# A minibinder on the helices of a bacterial synthase

The binder covers a stretch of helices and adjoining loops on a bacterial 2-C-methyl-D-erythritol 2,4-cyclodiphosphate synthase, meeting it with a three-stranded sheet. All structures and binding effects here come from computation, not measurement.

Target: MFRIGIGKDSHLFDKAKEGEFLLGGVSFEGHPFNAHSDGDVVYHSVFNAISSALGKRSIGYYFPNTSERERGRDSSNYIKEALLWMHESGLRVVSLSIAIECQFPKIEPTVDNMKENLSFLLELPKECIGITATSGEGATPWGRGEGVEVISVVLLSK

Starting binder: VKDDEKYRLVIFVKFSDPNDPYEEEIDIARYKNLTKKEIDEIIEEYKKLLKEGKFNKLYVFIH

Predicted complex (target, then binder):
């Protein structure tokens, strides 16, 4: 028995600030995301994919940004909650595919590091994790450097 | 359950920092190739830590 989930998230850069931002647990220099958590849009997208596969709601339903306690929070905690729900349902992650759209940063040099972080967090072999990236030829805000959009697809099994 | 059978153990713990009671952190510990006796010993250690207040919630999954 298999369960499929798709999840999406995006964040705009706060170009009035300088600092670090995270994608897939990898730190980059630039502008921080305009987000209440640490803004790791890859991890948020993965949360949404797992939650969707379990028949549950988006990240904002469970962790609303209306409170100071979500400010700066480590986004791996969101994934860990989804993993807890997954284990309660007797399921495991067997495959993960991630599509990233952004002009900045360059994703390709960091793909192996992102896979390593996700592999550890999900207990999923790196060969079962796929990450692709595109700027979409600048057709979108993400491809024009205004932020990052991520779509993740996950397959769960007993 | 035979003593020579091997299992996976996955433990989730949740902790709220007393200085930031609104923030909850989750840790996962994963163990492979355990006998039932080893599982029982590990679970007892986590139960002891729970009673000592080292974390607030304990979840145990055996596969």
């Amino acid at each position: 028995m298999f369960r499929i989930g798709i999840g999406k998230d995006s964040h705009l850069f706060d170009k009035a600030k300088e600092g670090e931002f995270l994608l897939g647990g990898v730190s980059f220099e630039g502008h921080p995301f305009n987000a209440h958590s640490d803004g790791d849009v890859v991890y948020h997208s993965v949360f949404n994919a797992i939650s969707s596969a379990l028949g549950k709601r988006s990240i904002g339903y469970y962790f609303p940004n209306t409170s100071e306690r979500e400010r700066g929070r480590d986004s791996s905690n969101y994934i860990k909650e989804a993993l807890l729900w997954m284990h309660e349902s007797g399921l495991r992650v067997v495959s993960l595919s991630i599509a990233i759209e952004c002009q900045f940063p360059k994703i390709e040099p960091t793909v192996d590091n992102m896979k390593e972080n996700l592999s550890f967090l999900l207990e999923l072999p790196k060969e079962c994790i796929g990450i692709t990236a595109t700027s979409g030829e600048g057709a979108t805000p993400w491809g024009r450097g205004e932020g990052v959009e991520v779509i993740s697809v996950v397959l769960l099994s007993k | 359950v035979k003593d020579d059978e091997k299992y996976r153990l996955v433990i989730f713990v949740k902790f709220s920092d007393p200085n930031d009671p609104y923030e909850e952190e989750i840790d996962i510990a994963r163990y492979k190739n355990l006998t039932k006796k080893e599982i029982d010993e590990i679970i007892e250690e986590y139960k002891k830590l729970l009673k000592e207040g080292k974390f607030n919630k304990l979840y145990v999954f055996i596969h």

Each step makes substitutions in the parent sequence, the best binder so far. The binder ends at position 63, so higher-numbered residues belong to the target.

## Strand 2 and its neighbors

Problem 1. What do E25D and K32R, both in strand 2, do?

Solution. The predicted effect is positive, and both carry forward. D25 keeps the hydrogen bond to N77 on a shorter side chain. R32 gives up the lysine's faint touch on E123, and E23 leaves R73. These contacts do not explain the gain.

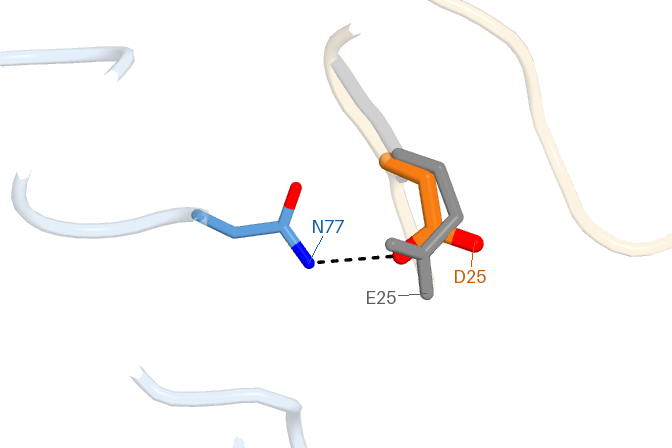
E25D beside N77, with the old side chain gray, the new one orange and target residues blue. These views use one predicted model apiece and draw its polar contacts as dashes; a bond that most other predictions lack is treated as absent in the text.

Problem 2. How do I28Y and H63Q fare?

Solution. The variant scores far below the parent sequence, with no reliable pose. I28 lay against K80, and H63 hydrogen-bonded to H87. Tyrosine may be too bulky, but neither substitution is tested alone.

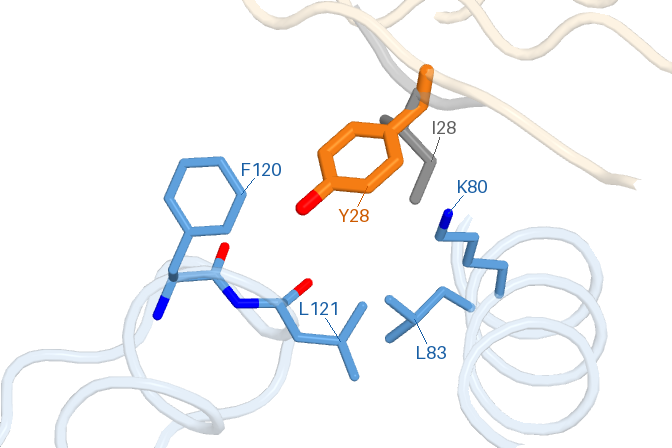
I28Y, overlaid on the parent's pose, near K80, L83 and L121.

Problem 3. What follows from E24I and I26L?

Solution. They are predicted to impair binding. Position 24 keeps its backbone hydrogen bond to R73, and L26 reproduces the isoleucine's contacts with N77, K80 and E81, leaving the loss unexplained.

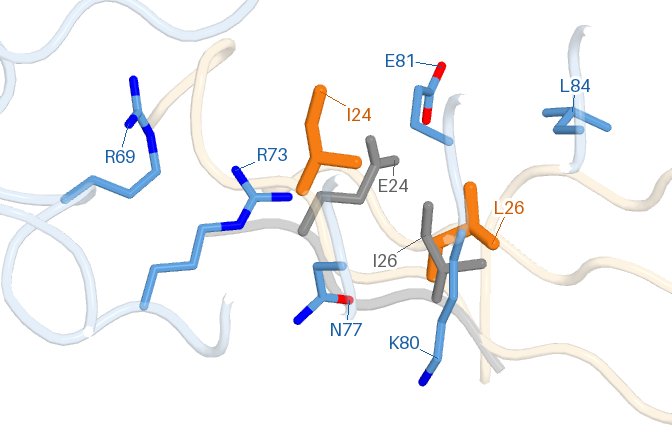
E24I and I26L with R73, N77, K80 and E81.

Problem 4. What about F12Y, in strand 1, with E24D?

Solution. The predicted effect is strongly negative. Y12 still rests on L83, L84 and H87, adding hydrogen bonds to H87 and the L83 backbone. However, V10 and H63 lose H87, and D24 sits near the like-charged E81. The hydroxyl may disturb a snug nonpolar fit, or charge repulsion may be responsible.

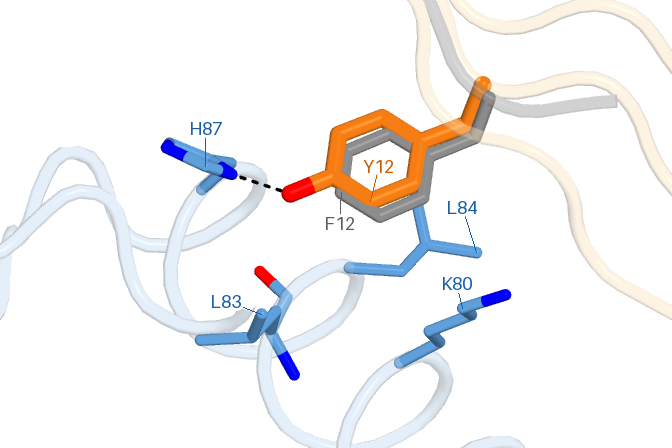
F12Y against L83, L84 and H87.

Problem 5. And F12K with E24R?

Solution. This variant is far less likely to bind, by the model, and its placement is uncertain. Lysine replaces the ring covering L83 and L84 with a charge, while R24 could repel R73.

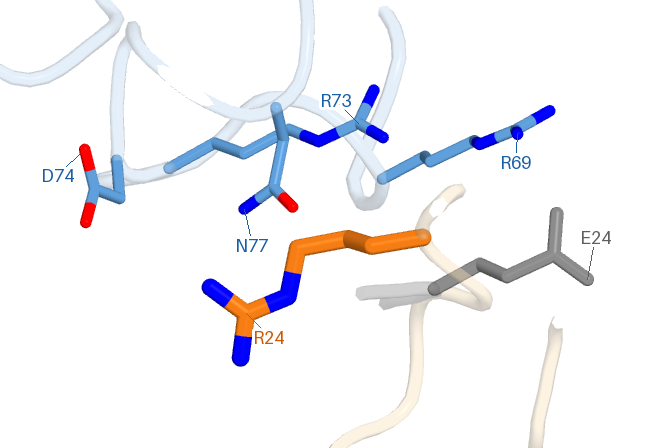
E24R, overlaid on the parent's pose, near R69 and R73.

## Across the sheet

Problem 6. How do F12V, I26Y, R30S and Y59Q act together?

Solution. They score far below the parent sequence and yield no dependable complex. F12, I26 and Y59 supplied packing along the K80 to H87 helix, while R30 paired with E123 and hydrogen-bonded to the F120 and L121 backbone. Blame cannot be divided among them.

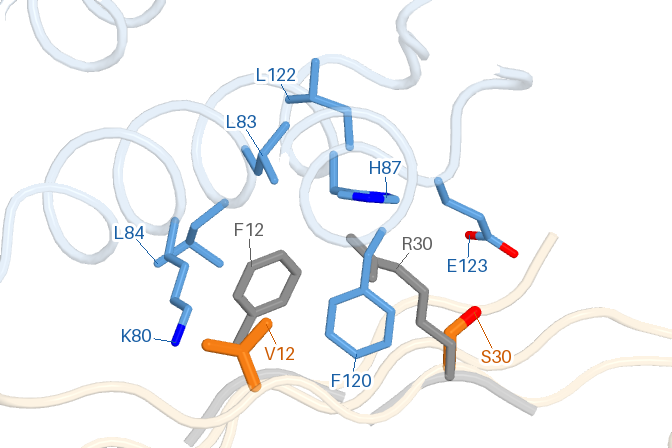
F12V and R30S, overlaid on the parent's pose, near L84, H87 and E123.

Problem 7. What happens with I26V and I28M?

Solution. The predicted effect is negative. M28 reaches L83 as well as K80, but V26 loses the backbone hydrogen bonds to N77 and K80, and D25 releases N77. The strand's edge appears to loosen.

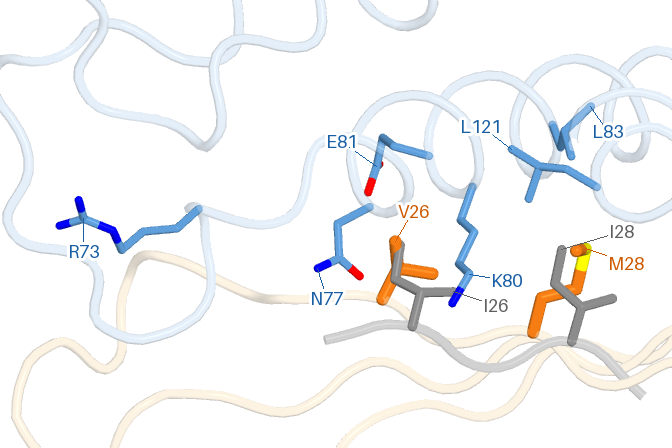
I26V and I28M with N77, K80, E81 and L83.

Problem 8. What comes of F12R, D20E, E23R and D25E?

Solution. They are predicted to impair binding severely, and no pose is trustworthy. D20 and E23 had little contact to lose, and E25 merely restores the starting residue. A charge replacing F12 on the leucines is the likeliest cause.

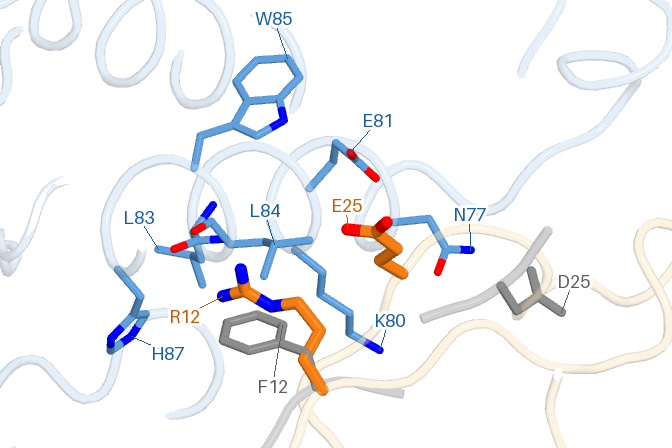
F12R and D25E, overlaid on the parent's pose, near N77, L84 and H87.

Problem 9. How does the loop substitution P21G fare with R30Y?

Solution. The pair scores far below the parent sequence, without a convincing pose. Tyrosine cannot make R30's salt bridge to E123. P21 had no stable target contact, but glycine could slacken its loop.

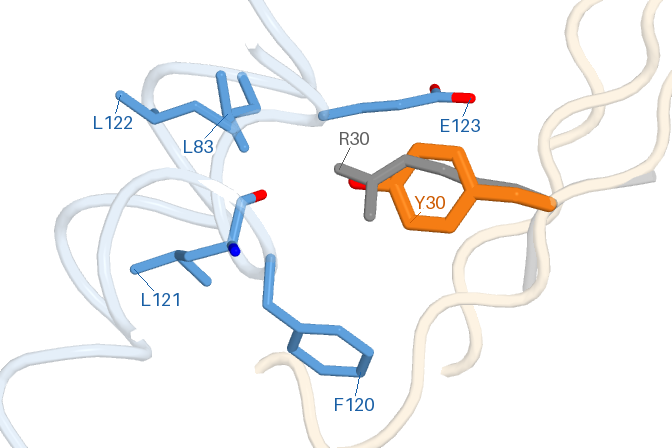
R30Y, overlaid on the parent's pose, near F120, L121 and E123.

Problem 10. What do K14Y and I26Y do?

Solution. By the model, binding becomes much less likely, and the binder's position is unresolved. K14Y removes the charge that paired with E81, while Y26 may crowd the space isoleucine filled against K80 and E81.

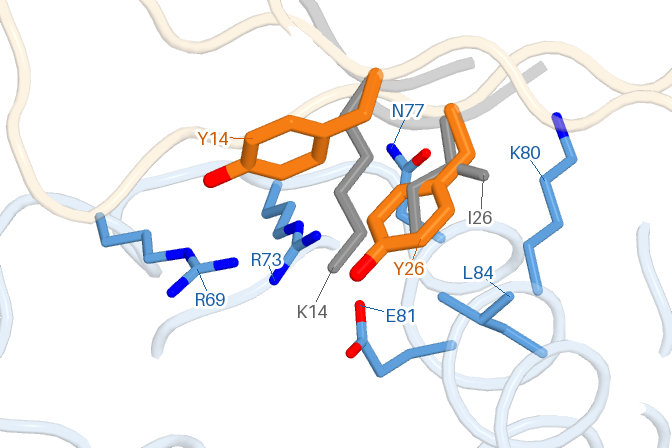
K14Y and I26Y, overlaid on the parent's pose, near K80 and E81.

## The loop and the sheet's margins

Problem 11. What is the effect of Y22F with R30L?

Solution. It is predicted to be negative. F22 gains a backbone hydrogen bond to R69, but L30 only leans on E123, without arginine's salt bridge or hydrogen bonds. D25 and I26 also lose their hydrogen bonds to the target, so the cost may be distributed.

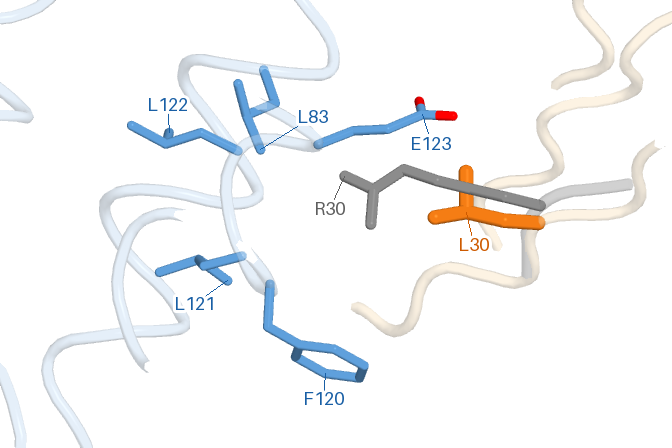
R30L beside F120, L121 and E123.

Problem 12. How do Y22E and E23R, both in the loop, perform?

Solution. They are predicted to improve binding and join the parent sequence. E22, like the tyrosine, only grazes R69. Whereas E23 hardly reached R69, R23 lies along R69 and R73 and hydrogen-bonds to the R71 backbone. D25 gains a salt bridge to R73. These additions seem to outweigh the like charges of R23 and R73 and the loss of H63's bond to H87.

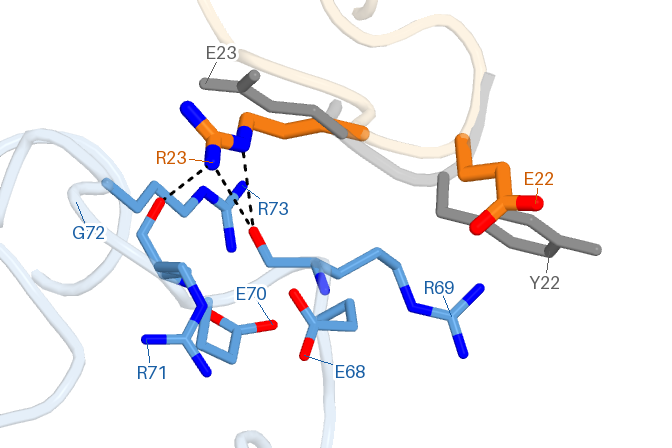
Y22E and E23R with R69, R71 and R73.

Problem 13. What about V10I and F61Y, in strands 1 and 3?

Solution. The predicted effect is strongly negative. I10 scarcely meets H87, where valine sat closely, and Y61 retains phenylalanine's contacts with L84, H87 and E88. This patch may not tolerate extra bulk, though the contacts hardly explain so large a drop.

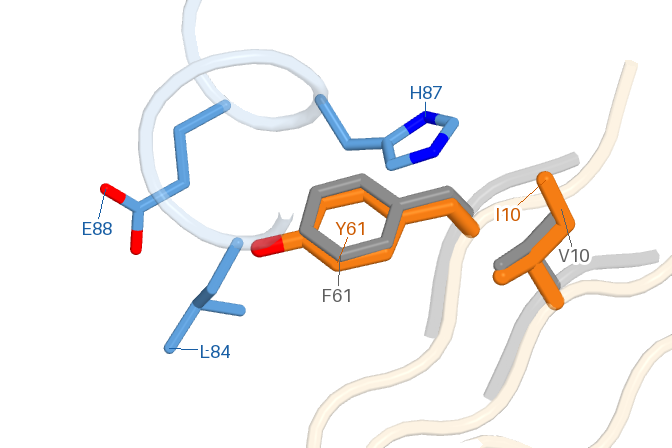
V10I and F61Y with L84, H87 and E88.

Problem 14. How does R30Y fare alongside D3E?

Solution. The variant scores about level with the parent sequence and is not kept. Position 3 stays off the target. Y30 loses the E123 salt bridge and the F120 bond, but packs against L121 and E123 and still bonds to the L121 backbone. D27 gains a salt bridge to K80. Step 9's failure therefore probably involved P21G or the earlier loop sequence.

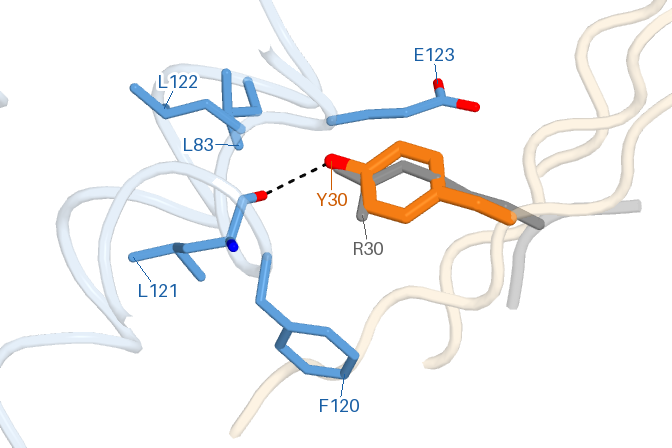
R30Y beside L121 and E123.

Problem 15. What follows from R23K, D25E, R32Y and Y59R?

Solution. The variant is less likely to bind, by the model. K23 keeps only the R69 contact, and E25 loses the salt bridge to R73. Y32 trades a salt bridge with E123 for a hydrogen bond and packing, while R59 adds a salt bridge to E88. The weakened hold on the target's loop plausibly dominates.

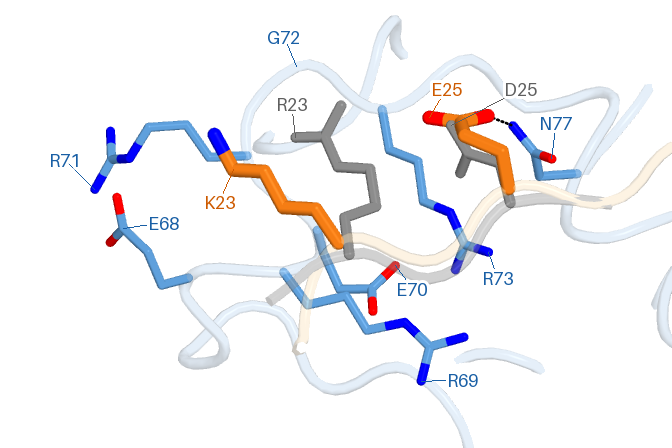
R23K and D25E with R69, R71, R73 and N77.

## The sheet and the outlying positions

Problem 16. What do V1Q, V10T, K36L and F55I do?

Solution. The variant scores above the parent sequence and replaces it. Only T10 touches the target, resting on H87 as the similarly sized valine did. I26 shifts from E81 toward N77 and L84, losing its backbone bond to K80, and D27 pairs with K80. Similar shifts brought no gain in step 14, so the cause is unclear.

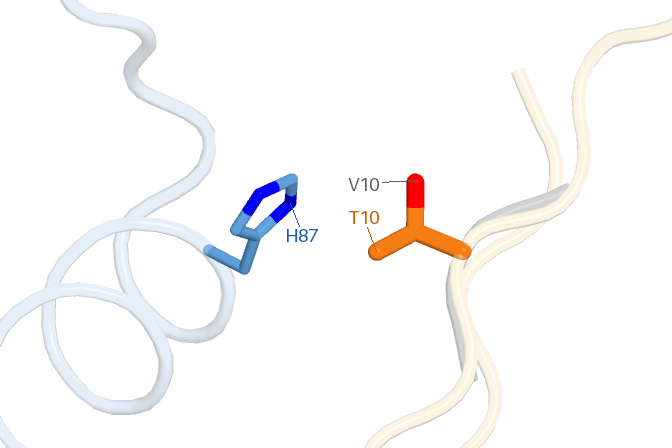
V10T against H87.

Problem 17. How do E24P and I28R fare in strand 2?

Solution. They are predicted to impair binding sharply. Proline, which has no backbone NH, loses E24's hydrogen bond to R73. R28 abandons the packing on K80 and L83 and bonds to the L121 backbone, which R30 releases. I26 also loses its bond to N77, suggesting a displaced strand.

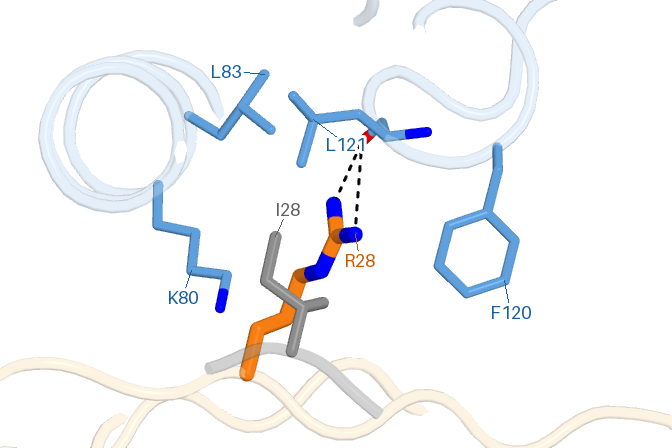
I28R near K80, L83 and L121.

Problem 18. What about E41K, in the binder's helix, with N56T in strand 3?

Solution. The predicted effect is roughly neutral, and the parent sequence stays. Neither position engages the target before or after.

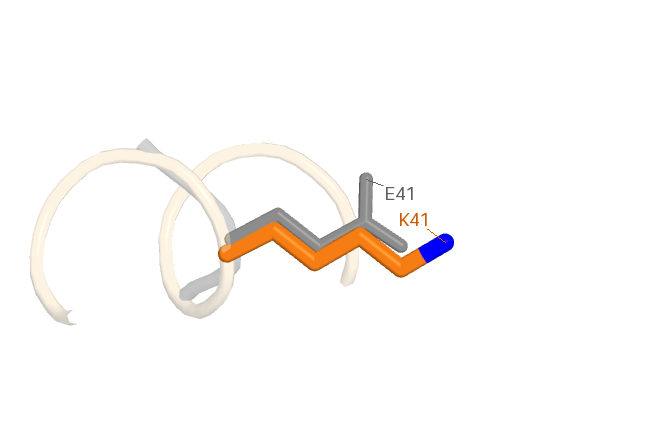
E41K, with no target residue near enough to draw.

## What the target asks of a binder

The best design comes from step 16 and carries V1Q, V10T, Y22E, E23R, D25D's predecessor replaced as E25D, K32R, K36L and F55I. It scores far above the start, with a confidently predicted interface.

Final binder: QKDDEKYRLTIFVKFSDPNDPEREDIDIARYRNLTLKEIDEIIEEYKKLLKEGKINKLYVFIH

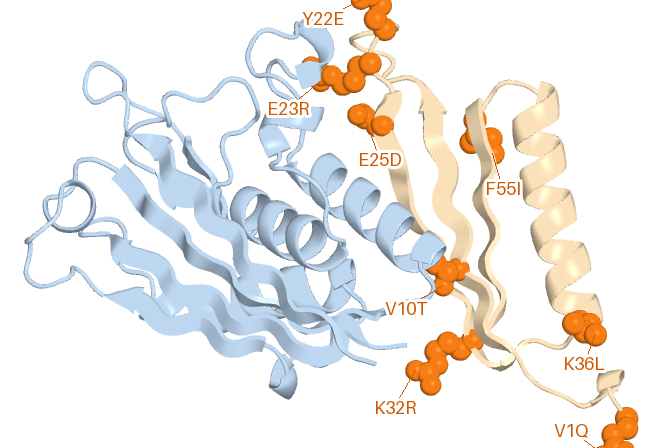
The final complex, with the target pale blue, the binder pale orange and side chains changed from the start as orange spheres.

The predictions favor phenylalanines at binder positions 12 and 61, with Y59 alongside, covering the target's L83, L84 and H87. A small branched residue at 10 fits against H87. Isoleucines suit 26 and 28, where strand 2 runs past K80 and bonds through its backbone to R73 and N77.

Around this core, they favor a long arginine at 23 reaching the target's loop, a short acid at 25 for R73, K14 for E81 and D27 for K80. Position 30 wants a side chain that can hydrogen-bond to the L121 backbone: arginine or, in one setting, tyrosine.

Since substitutions always come in groups, the cautions are inferences: avoid charges at 12 and 28, added hydroxyls on the core phenylalanines, extra bulk at 10, 26 or 28, proline at 24 and glycine at 21.